A phenylalanine lies exposed on a β-strand of the bacterial major cold shock protein CspA, with another phenylalanine to either side. This aromatic patch, bordered by charged residues and loops, is the target site for a nanobody.

Target sequence: MKRGEVKIFDNKKGFGFITCEGEDLFVHYSDIDKDGFKALYPKQIVEFDRIDAPRGPQAINVKIVE

Starting nanobody: EVQLVESGGGVVQPGGSLRLSCVASRITSDLGLMAWYRQTPGNQRDWLATIYGDDIINYADSVKGRFTVSRDNAKNTVYLQMNSLRPEDTALYYCRDLDDDYWGQGTLVTVSS

Modelled complex:
Amino acid sequence: MKRGEVKIFDNKKGFGFITCEGEDLFVHYSDIDKDGFKALYPKQIVEFDRIDAPRGPQAINVKIVE
Amino acid sequence: EVQLVESGGGVVQPGGSLRLSCVASRITSDLGLMAWYRQTPGNQRDWLATIYGDDIINYADSVKGRFTVSRDNAKNTVYLQMNSLRPEDTALYYCRDLDDDYWGQGTLVTVSS
Repeated sequence: MKRGEVKIFDNKKGFGFITCEGEDLFVHYSDIDKDGFKALYPKQIVEFDRIDAPRGPQAINVKIVE
Repeated sequence: EVQLVESGGGVVQPGGSLRLSCVASRITSDLGLMAWYRQTPGNQRDWLATIYGDDIINYADSVKGRFTVSRDNAKNTVYLQMNSLRPEDTALYYCRDLDDDYWGQGTLVTVSS
């Protein structure tokens, strides 16, 4: 499990990027572990698992911390 | 309807450099999430690099420090600058529009004496 900061999230396209340890990780809205509307906002702090995916490094099981 | 055309492939010696271009046509907005891949015979396409906007650029470990991706939005073009090429970089190189999931036709890079 890693901790990072939301850099950008495009609500229309349903994806964004989380910055962690100098790396920007792709996040899809379906991997956000949240009730209701699945979205992230810049500067939110999140916890997640990093995987290597066909689209490059990706964050899954993304949970907003506070 | 997005059409991607790669170019710039060819034959180079080990240690050499090439710059690949990926020109997108029939788009209605700026290029979004774009990536470069390569494929060797008998294998799946391997992710190499991703670019989104001006600020987000990621590379696979195998090419980090040797390859540089960039874009020119005025020309709807994404570039892959490949330096310090090795024989194992020999492959068919593709660009991909990750927003709409379109692939180009590929451009062949051969690194050989």

The central ring is target Phe17, flanked by Phe15 and Phe26. Numbering runs sequentially along each chain and follows no antibody scheme. All structures and changes in binding are predicted, not measured. Each mutant makes one swap in the parent sequence, the best nanobody so far, and only an improvement is carried forward.

## Mutant 1: Ile56→Ala

Ile56, in the nanobody's CDR2, rests against target Lys7, Phe17 and Asp24. Relative to the parent sequence, alanine weakens the predicted interaction. No reliable binding pose emerges, but a lone methyl group probably cannot fill the space that isoleucine occupies.

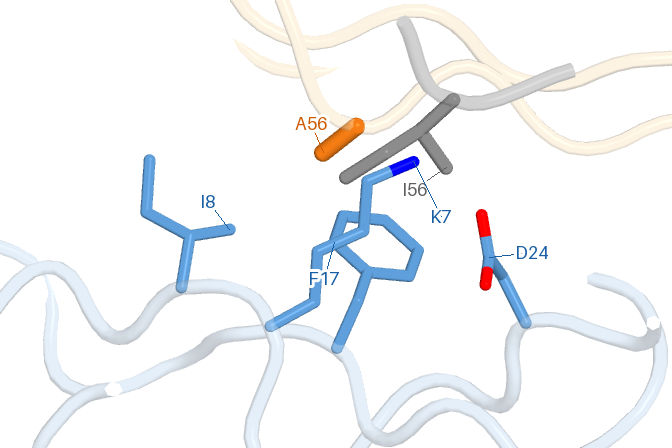
Ile56→Ala, with the old side chain in gray, the new one in orange, and target Lys7, Ile8, Phe17 and Asp24 in blue. These views use one predicted model apiece and draw its polar contacts as dashes; the text goes by what most predictions agree on, which may be fewer bonds.

## Mutant 2: Tyr52→Arg

Tyr52, also in CDR2, lies against target Phe15 and Phe17. Per the model, arginine here probably lowers affinity sharply. The nanobody cannot be placed with confidence; a flexible, charged chain is presumably a poor substitute for a ring meeting other rings.

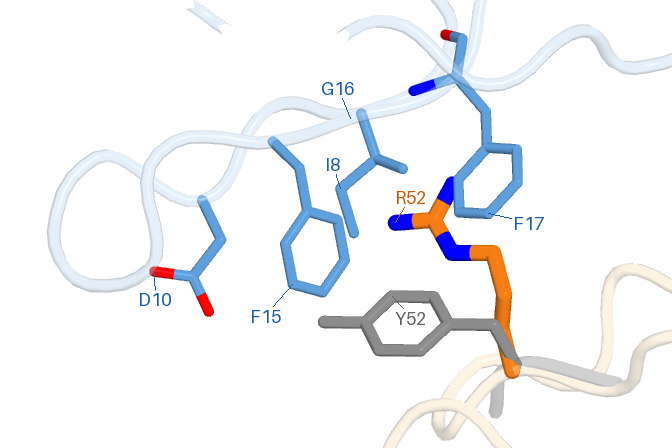
Tyr52→Arg, laid onto the parent's pose near target Asp10, Phe15 and Phe17.

## Mutant 3: Leu33→Ile

Leu33 in CDR1 touches all three phenylalanines of the target patch. For the swap to isoleucine, the computed binding verdict is unfavorable. The new contacts are uncertain, but since the two residues are isomers, the likely cause is shape: isoleucine branches closer to the backbone.

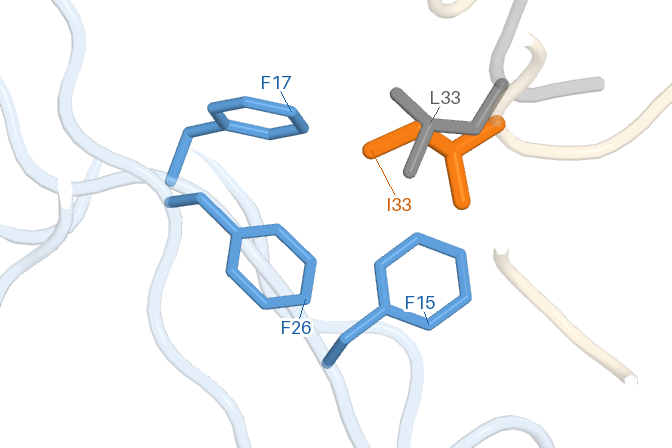
Leu33→Ile beside target Phe15, Phe17 and Phe26.

## Mutant 4: Asn58→Tyr

Asn58 in CDR2 forms a hydrogen bond to the backbone of target Asp24. Following the swap to tyrosine, the complex is predicted to be less stable. Its geometry is unresolved, though a rigid ring may be unable to keep that backbone bond.

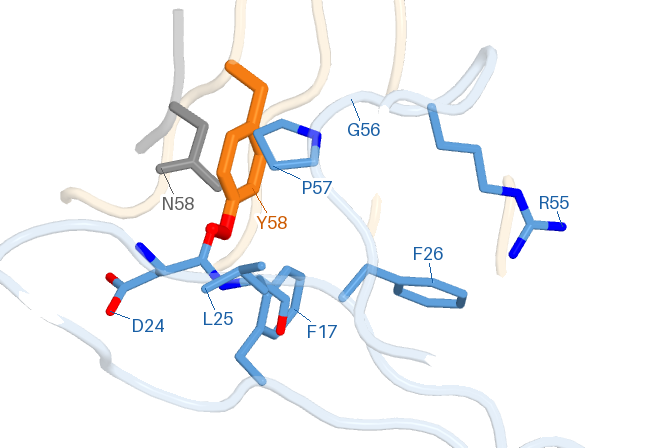
Asn58→Tyr among target Phe17, Asp24, Arg55 and Pro57.

## Mutant 5: Ile56→Phe

Phenylalanine offers a larger hydrophobic surface where Ile56 meets target Lys7, Phe17 and Asp24. The modelled interaction is weaker than that of the parent sequence, and no dependable pose is found. With alanine also losing ground, the position seems to call for a particular size and shape.

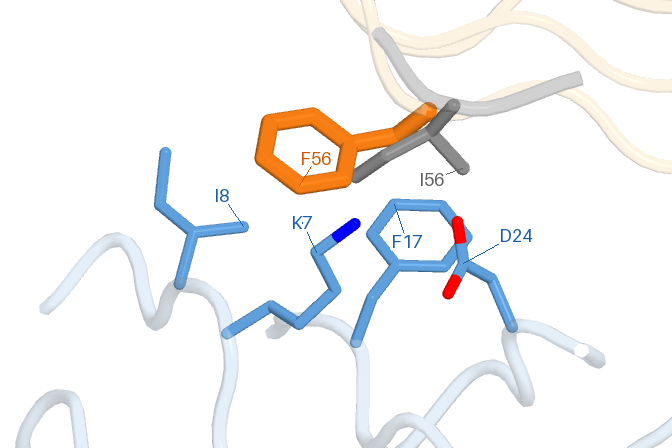
Ile56→Phe beside target Lys7, Ile8, Phe17 and Asp24.

## Mutant 6: Gly32→Ala

Gly32 in CDR1 only grazes target Lys13. According to the model, alanine probably leaves affinity about where it was. Ala32 makes the same glancing contact, and although nanobody Asp30 gains a salt bridge to that lysine, no clear benefit follows. Glycine stays.

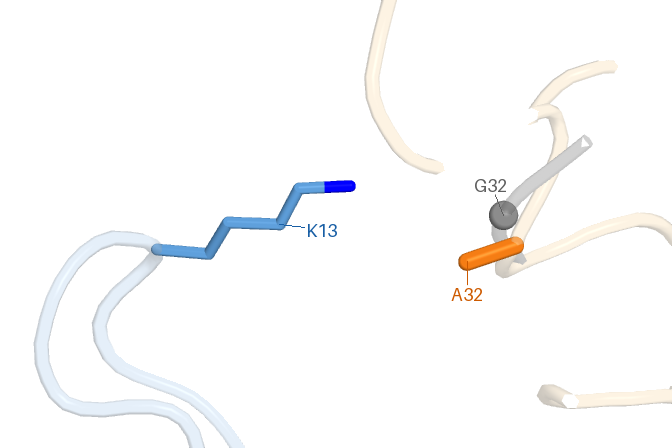
Gly32→Ala next to target Lys13.

## Mutant 7: Tyr52→Ser

Serine keeps a hydroxyl but removes the ring that Tyr52 sets against target Phe15 and Phe17. The predicted effect on binding is strongly unfavorable. There is no trustworthy pose to inspect, but the result suggests that a hydroxyl cannot stand in for aromatic packing.

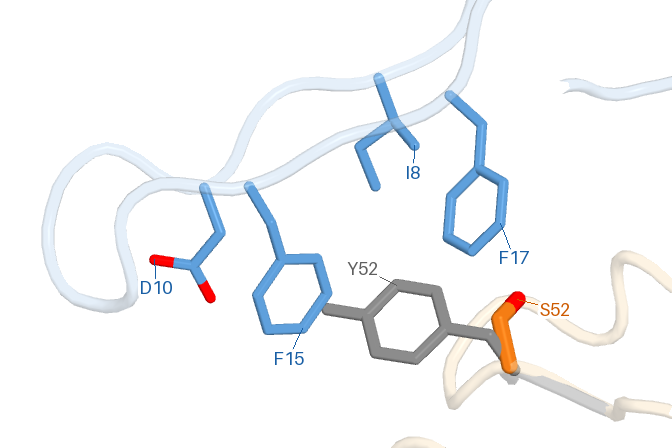
Tyr52→Ser, overlaid on the parent's pose with target Ile8, Asp10, Phe15 and Phe17.

## Mutant 8: Asp55→Asn

Nanobody Asp55, in CDR2, hydrogen-bonds to target Lys7 through its own backbone. With asparagine, the computed complex is about equally stable, so the swap is not kept. The bond persists, as suits a contact that needs no side chain. Nanobody Tyr52 gains a hydrogen bond to target Asp10, and Asn58 settles against target Asp24, without evident reward.

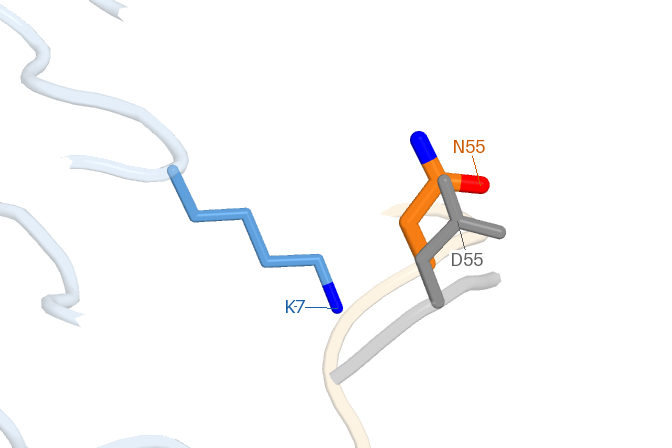
Asp55→Asn next to target Lys7.

## Mutant 9: Asn58→Arg

Arginine puts a long, positive side chain where Asn58 bonds to the backbone of target Asp24. Relative to the parent sequence, the predicted interaction is far stronger, and the swap is carried forward.

Arg58 lies against target Phe17 and Asp24 and hydrogen-bonds to the target backbone at Asp24, Arg55 and Pro57. Its reach and multiple donors probably let it tie a strand to the neighboring loop, as neither asparagine nor tyrosine can. Elsewhere, nanobody Tyr52 bonds to target Asp10, and Ile56 picks up target Ile8.

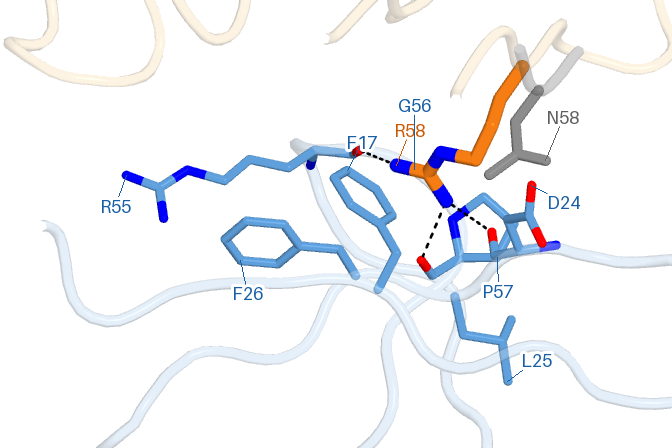
Asn58→Arg among target Phe17, Asp24, Arg55 and Pro57.

## Mutant 10: Asp99→Glu

Asp99 in CDR3 touches target Lys13 and Phe15, forming a salt bridge with the lysine. Per the model, glutamate probably boosts affinity, and it joins Arg58 in the parent sequence. Glu99 keeps the same partners, while the bond from nanobody Tyr52 to target Asp10 disappears. The contacts do not explain the gain, though extra length may ease the salt bridge's geometry.

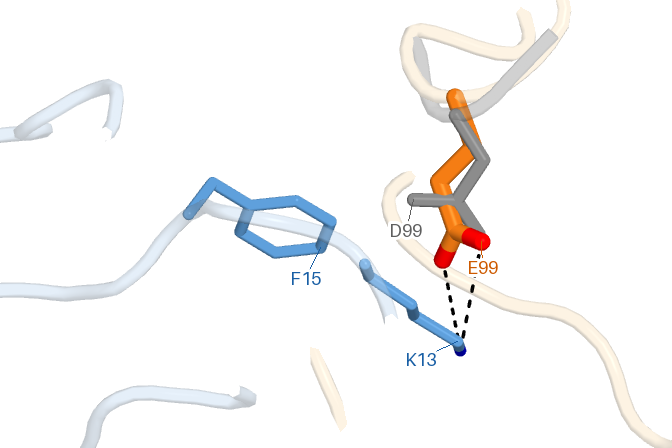
Asp99→Glu beside target Lys13 and Phe15.

## Mutant 11: Tyr52→Lys

Tyr52 now contacts target Ile8 as well as Phe15 and Phe17. For lysine, the computed binding verdict is heavily unfavorable, and the pose is in doubt. As with arginine and serine, loss of the ring is the simplest explanation.

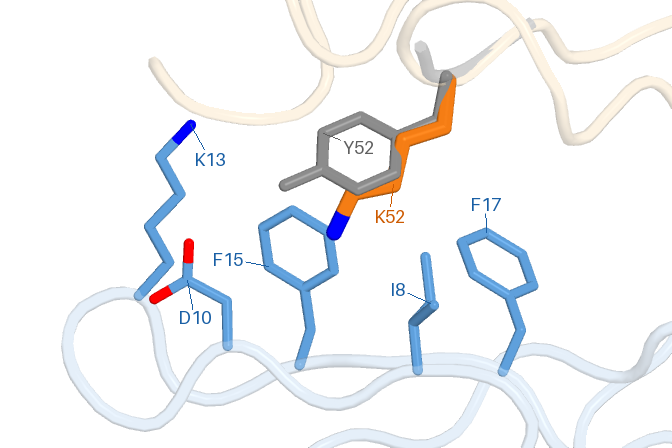
Tyr52→Lys, laid onto the parent's pose near target Ile8, Lys13, Phe15 and Phe17.

## Mutant 12: Tyr52→Phe

Phenylalanine removes only the hydroxyl from the side chain facing target Ile8, Phe15 and Phe17. Following this swap, the modelled complex is less stable, though the loss is smaller than with the nonaromatic replacements. Phe52 holds both target rings but no longer reaches Ile8. The ring appears to do much of the work, with the hydroxyl perhaps completing the fit.

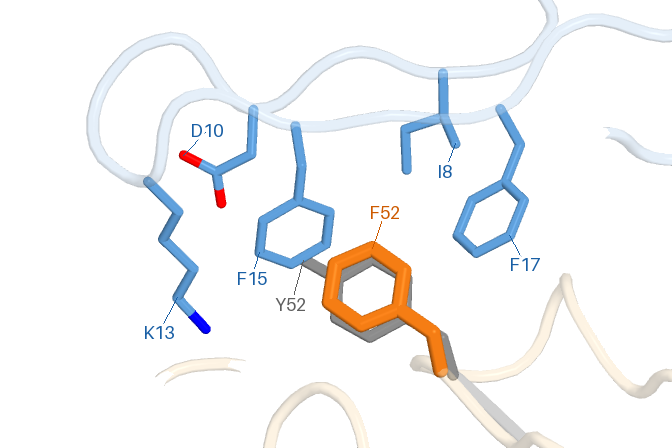
Tyr52→Phe with target Ile8, Asp10, Phe15 and Phe17.

## Mutant 13: Leu33→Phe

This swap places a ring where Leu33 meets target Phe15, Phe17 and Phe26. The interaction is predicted to be weaker than in the parent sequence. Phe33 touches the same residues, so the contacts offer no explanation. Taken with the isoleucine result, it suggests that leucine's shape fits especially well.

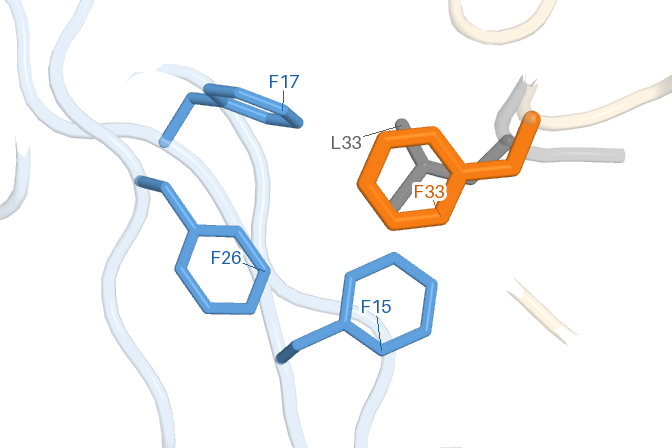
Leu33→Phe beside target Phe15, Phe17 and Phe26.

## Mutant 14: Leu98→Glu

Leu98 in CDR3 leans on target Arg55. The model indicates that glutamate probably raises affinity, and the swap enters the parent sequence. Glu98 preserves the packing and adds both a salt bridge and a hydrogen bond from its own backbone to that arginine. These gains apparently outweigh two losses: the bond from nanobody Tyr37 to the backbone of target Pro54, and the contact of Tyr52 with target Ile8.

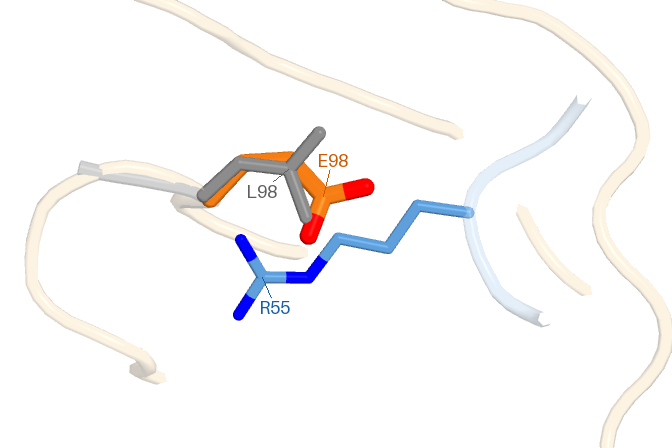
Leu98→Glu next to target Arg55.

## Mutant 15: Thr50→Tyr

Thr50 in CDR2 now only brushes target Phe17 and Arg55. With tyrosine, the verdict on predicted binding is strongly unfavorable. No convincing pose results. A lightly touching residue need not have room around it, and the ring may crowd its neighbors.

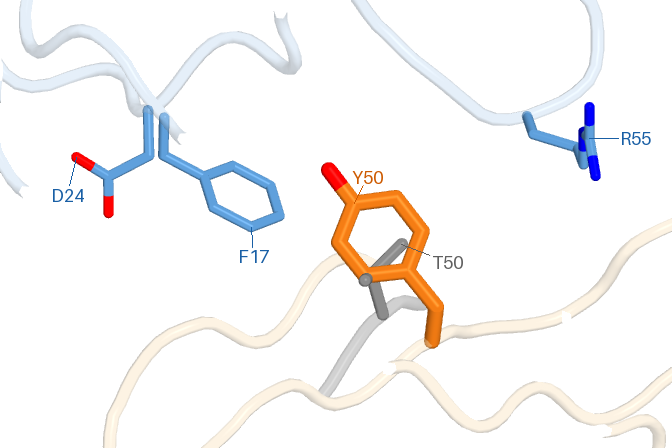
Thr50→Tyr near target Phe17, Asp24 and Arg55.

## Mutant 16: Ile56→His

Ile56 at this stage nestles against target Lys7, Ile8, Phe17 and Asp24. After the swap to histidine, the complex is expected to be much less stable. Its contacts cannot be assigned reliably, but a flat, polar ring probably matches neither the shape nor the hydrophobicity of isoleucine.

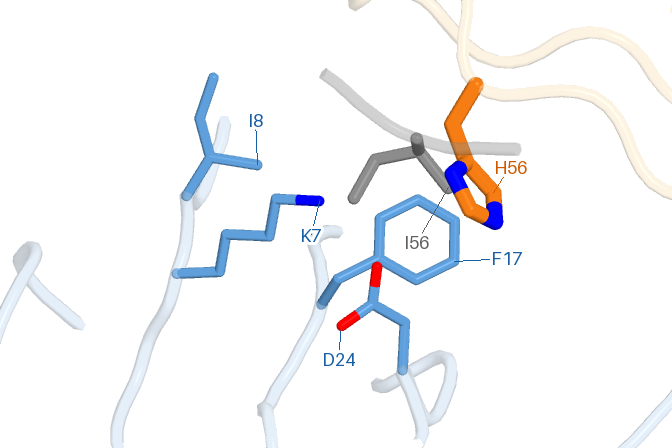
Ile56→His beside target Lys7, Ile8, Phe17 and Asp24.

## Mutant 17: Tyr52→Arg

This swap recurs in a parent sequence carrying Arg58, Glu98 and Glu99, with Tyr52 still on target Phe15 and Phe17. Arginine again makes the predicted interaction far weaker and leaves the pose undetermined. The gains elsewhere do not seem to relieve the need for a ring.

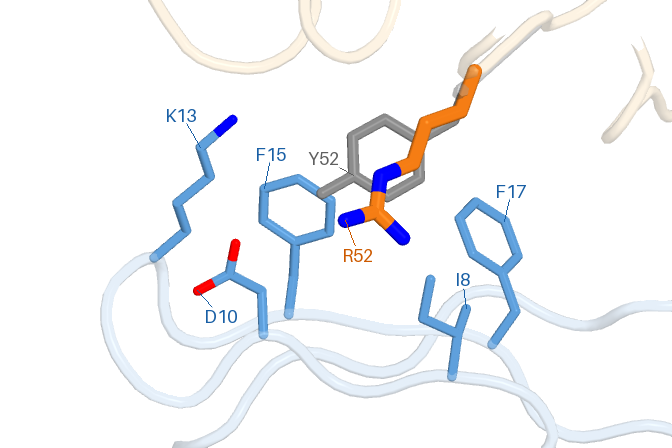
Tyr52→Arg, overlaid on the parent's pose with target Asp10, Lys13, Phe15 and Phe17.

## Mutant 18: Arg58→Ala

Arg58 covers target Phe17 and Asp24 and bonds to the backbone of both strand and loop. Per the model, alanine probably lowers affinity greatly. Ala58 retains only a faint contact with target Asp24, supporting the inference that arginine's long side chain anchors this region.

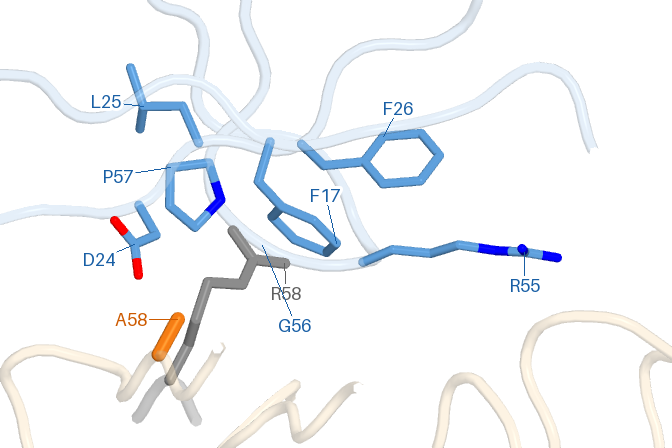
Arg58→Ala among target Phe17, Asp24, Arg55 and Pro57.

## What CspA asks of a binder

The best design carries Asn58→Arg + Leu98→Glu + Asp99→Glu. It is predicted to bind far better than the starting nanobody, and its interface is modelled with confidence.

Final sequence: EVQLVESGGGVVQPGGSLRLSCVASRITSDLGLMAWYRQTPGNQRDWLATIYGDDIIRYADSVKGRFTVSRDNAKNTVYLQMNSLRPEDTALYYCRDEEDDYWGQGTLVTVSS

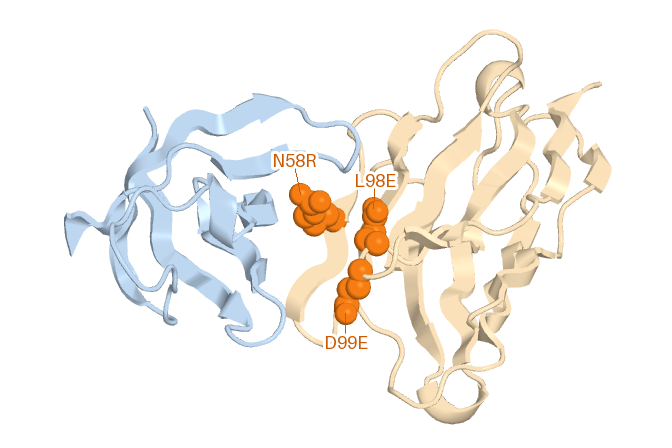
The whole final complex, with the target in pale blue, the nanobody in pale orange and side chains that differ from the start as orange spheres.

Over the target's phenylalanine patch, the predictions favor closely fitted hydrophobic side chains on the nanobody: leucine at 33, tyrosine at 52 and isoleucine at 56. Framework Trp47 rests on the target loop from Arg55 to Pro57, although no swap tests its contribution.

Around that core, they favor long, charged side chains: arginine at 58 to reach the target backbone, and glutamates at 98 and 99 to pair with target Arg55 and Lys13, respectively. Small changes at nanobody positions 32 and 55 make little difference. The predictions argue against removing the ring at 52, reshaping 33 or 56, cutting back Arg58, or placing a bulky tyrosine at 50 or 58.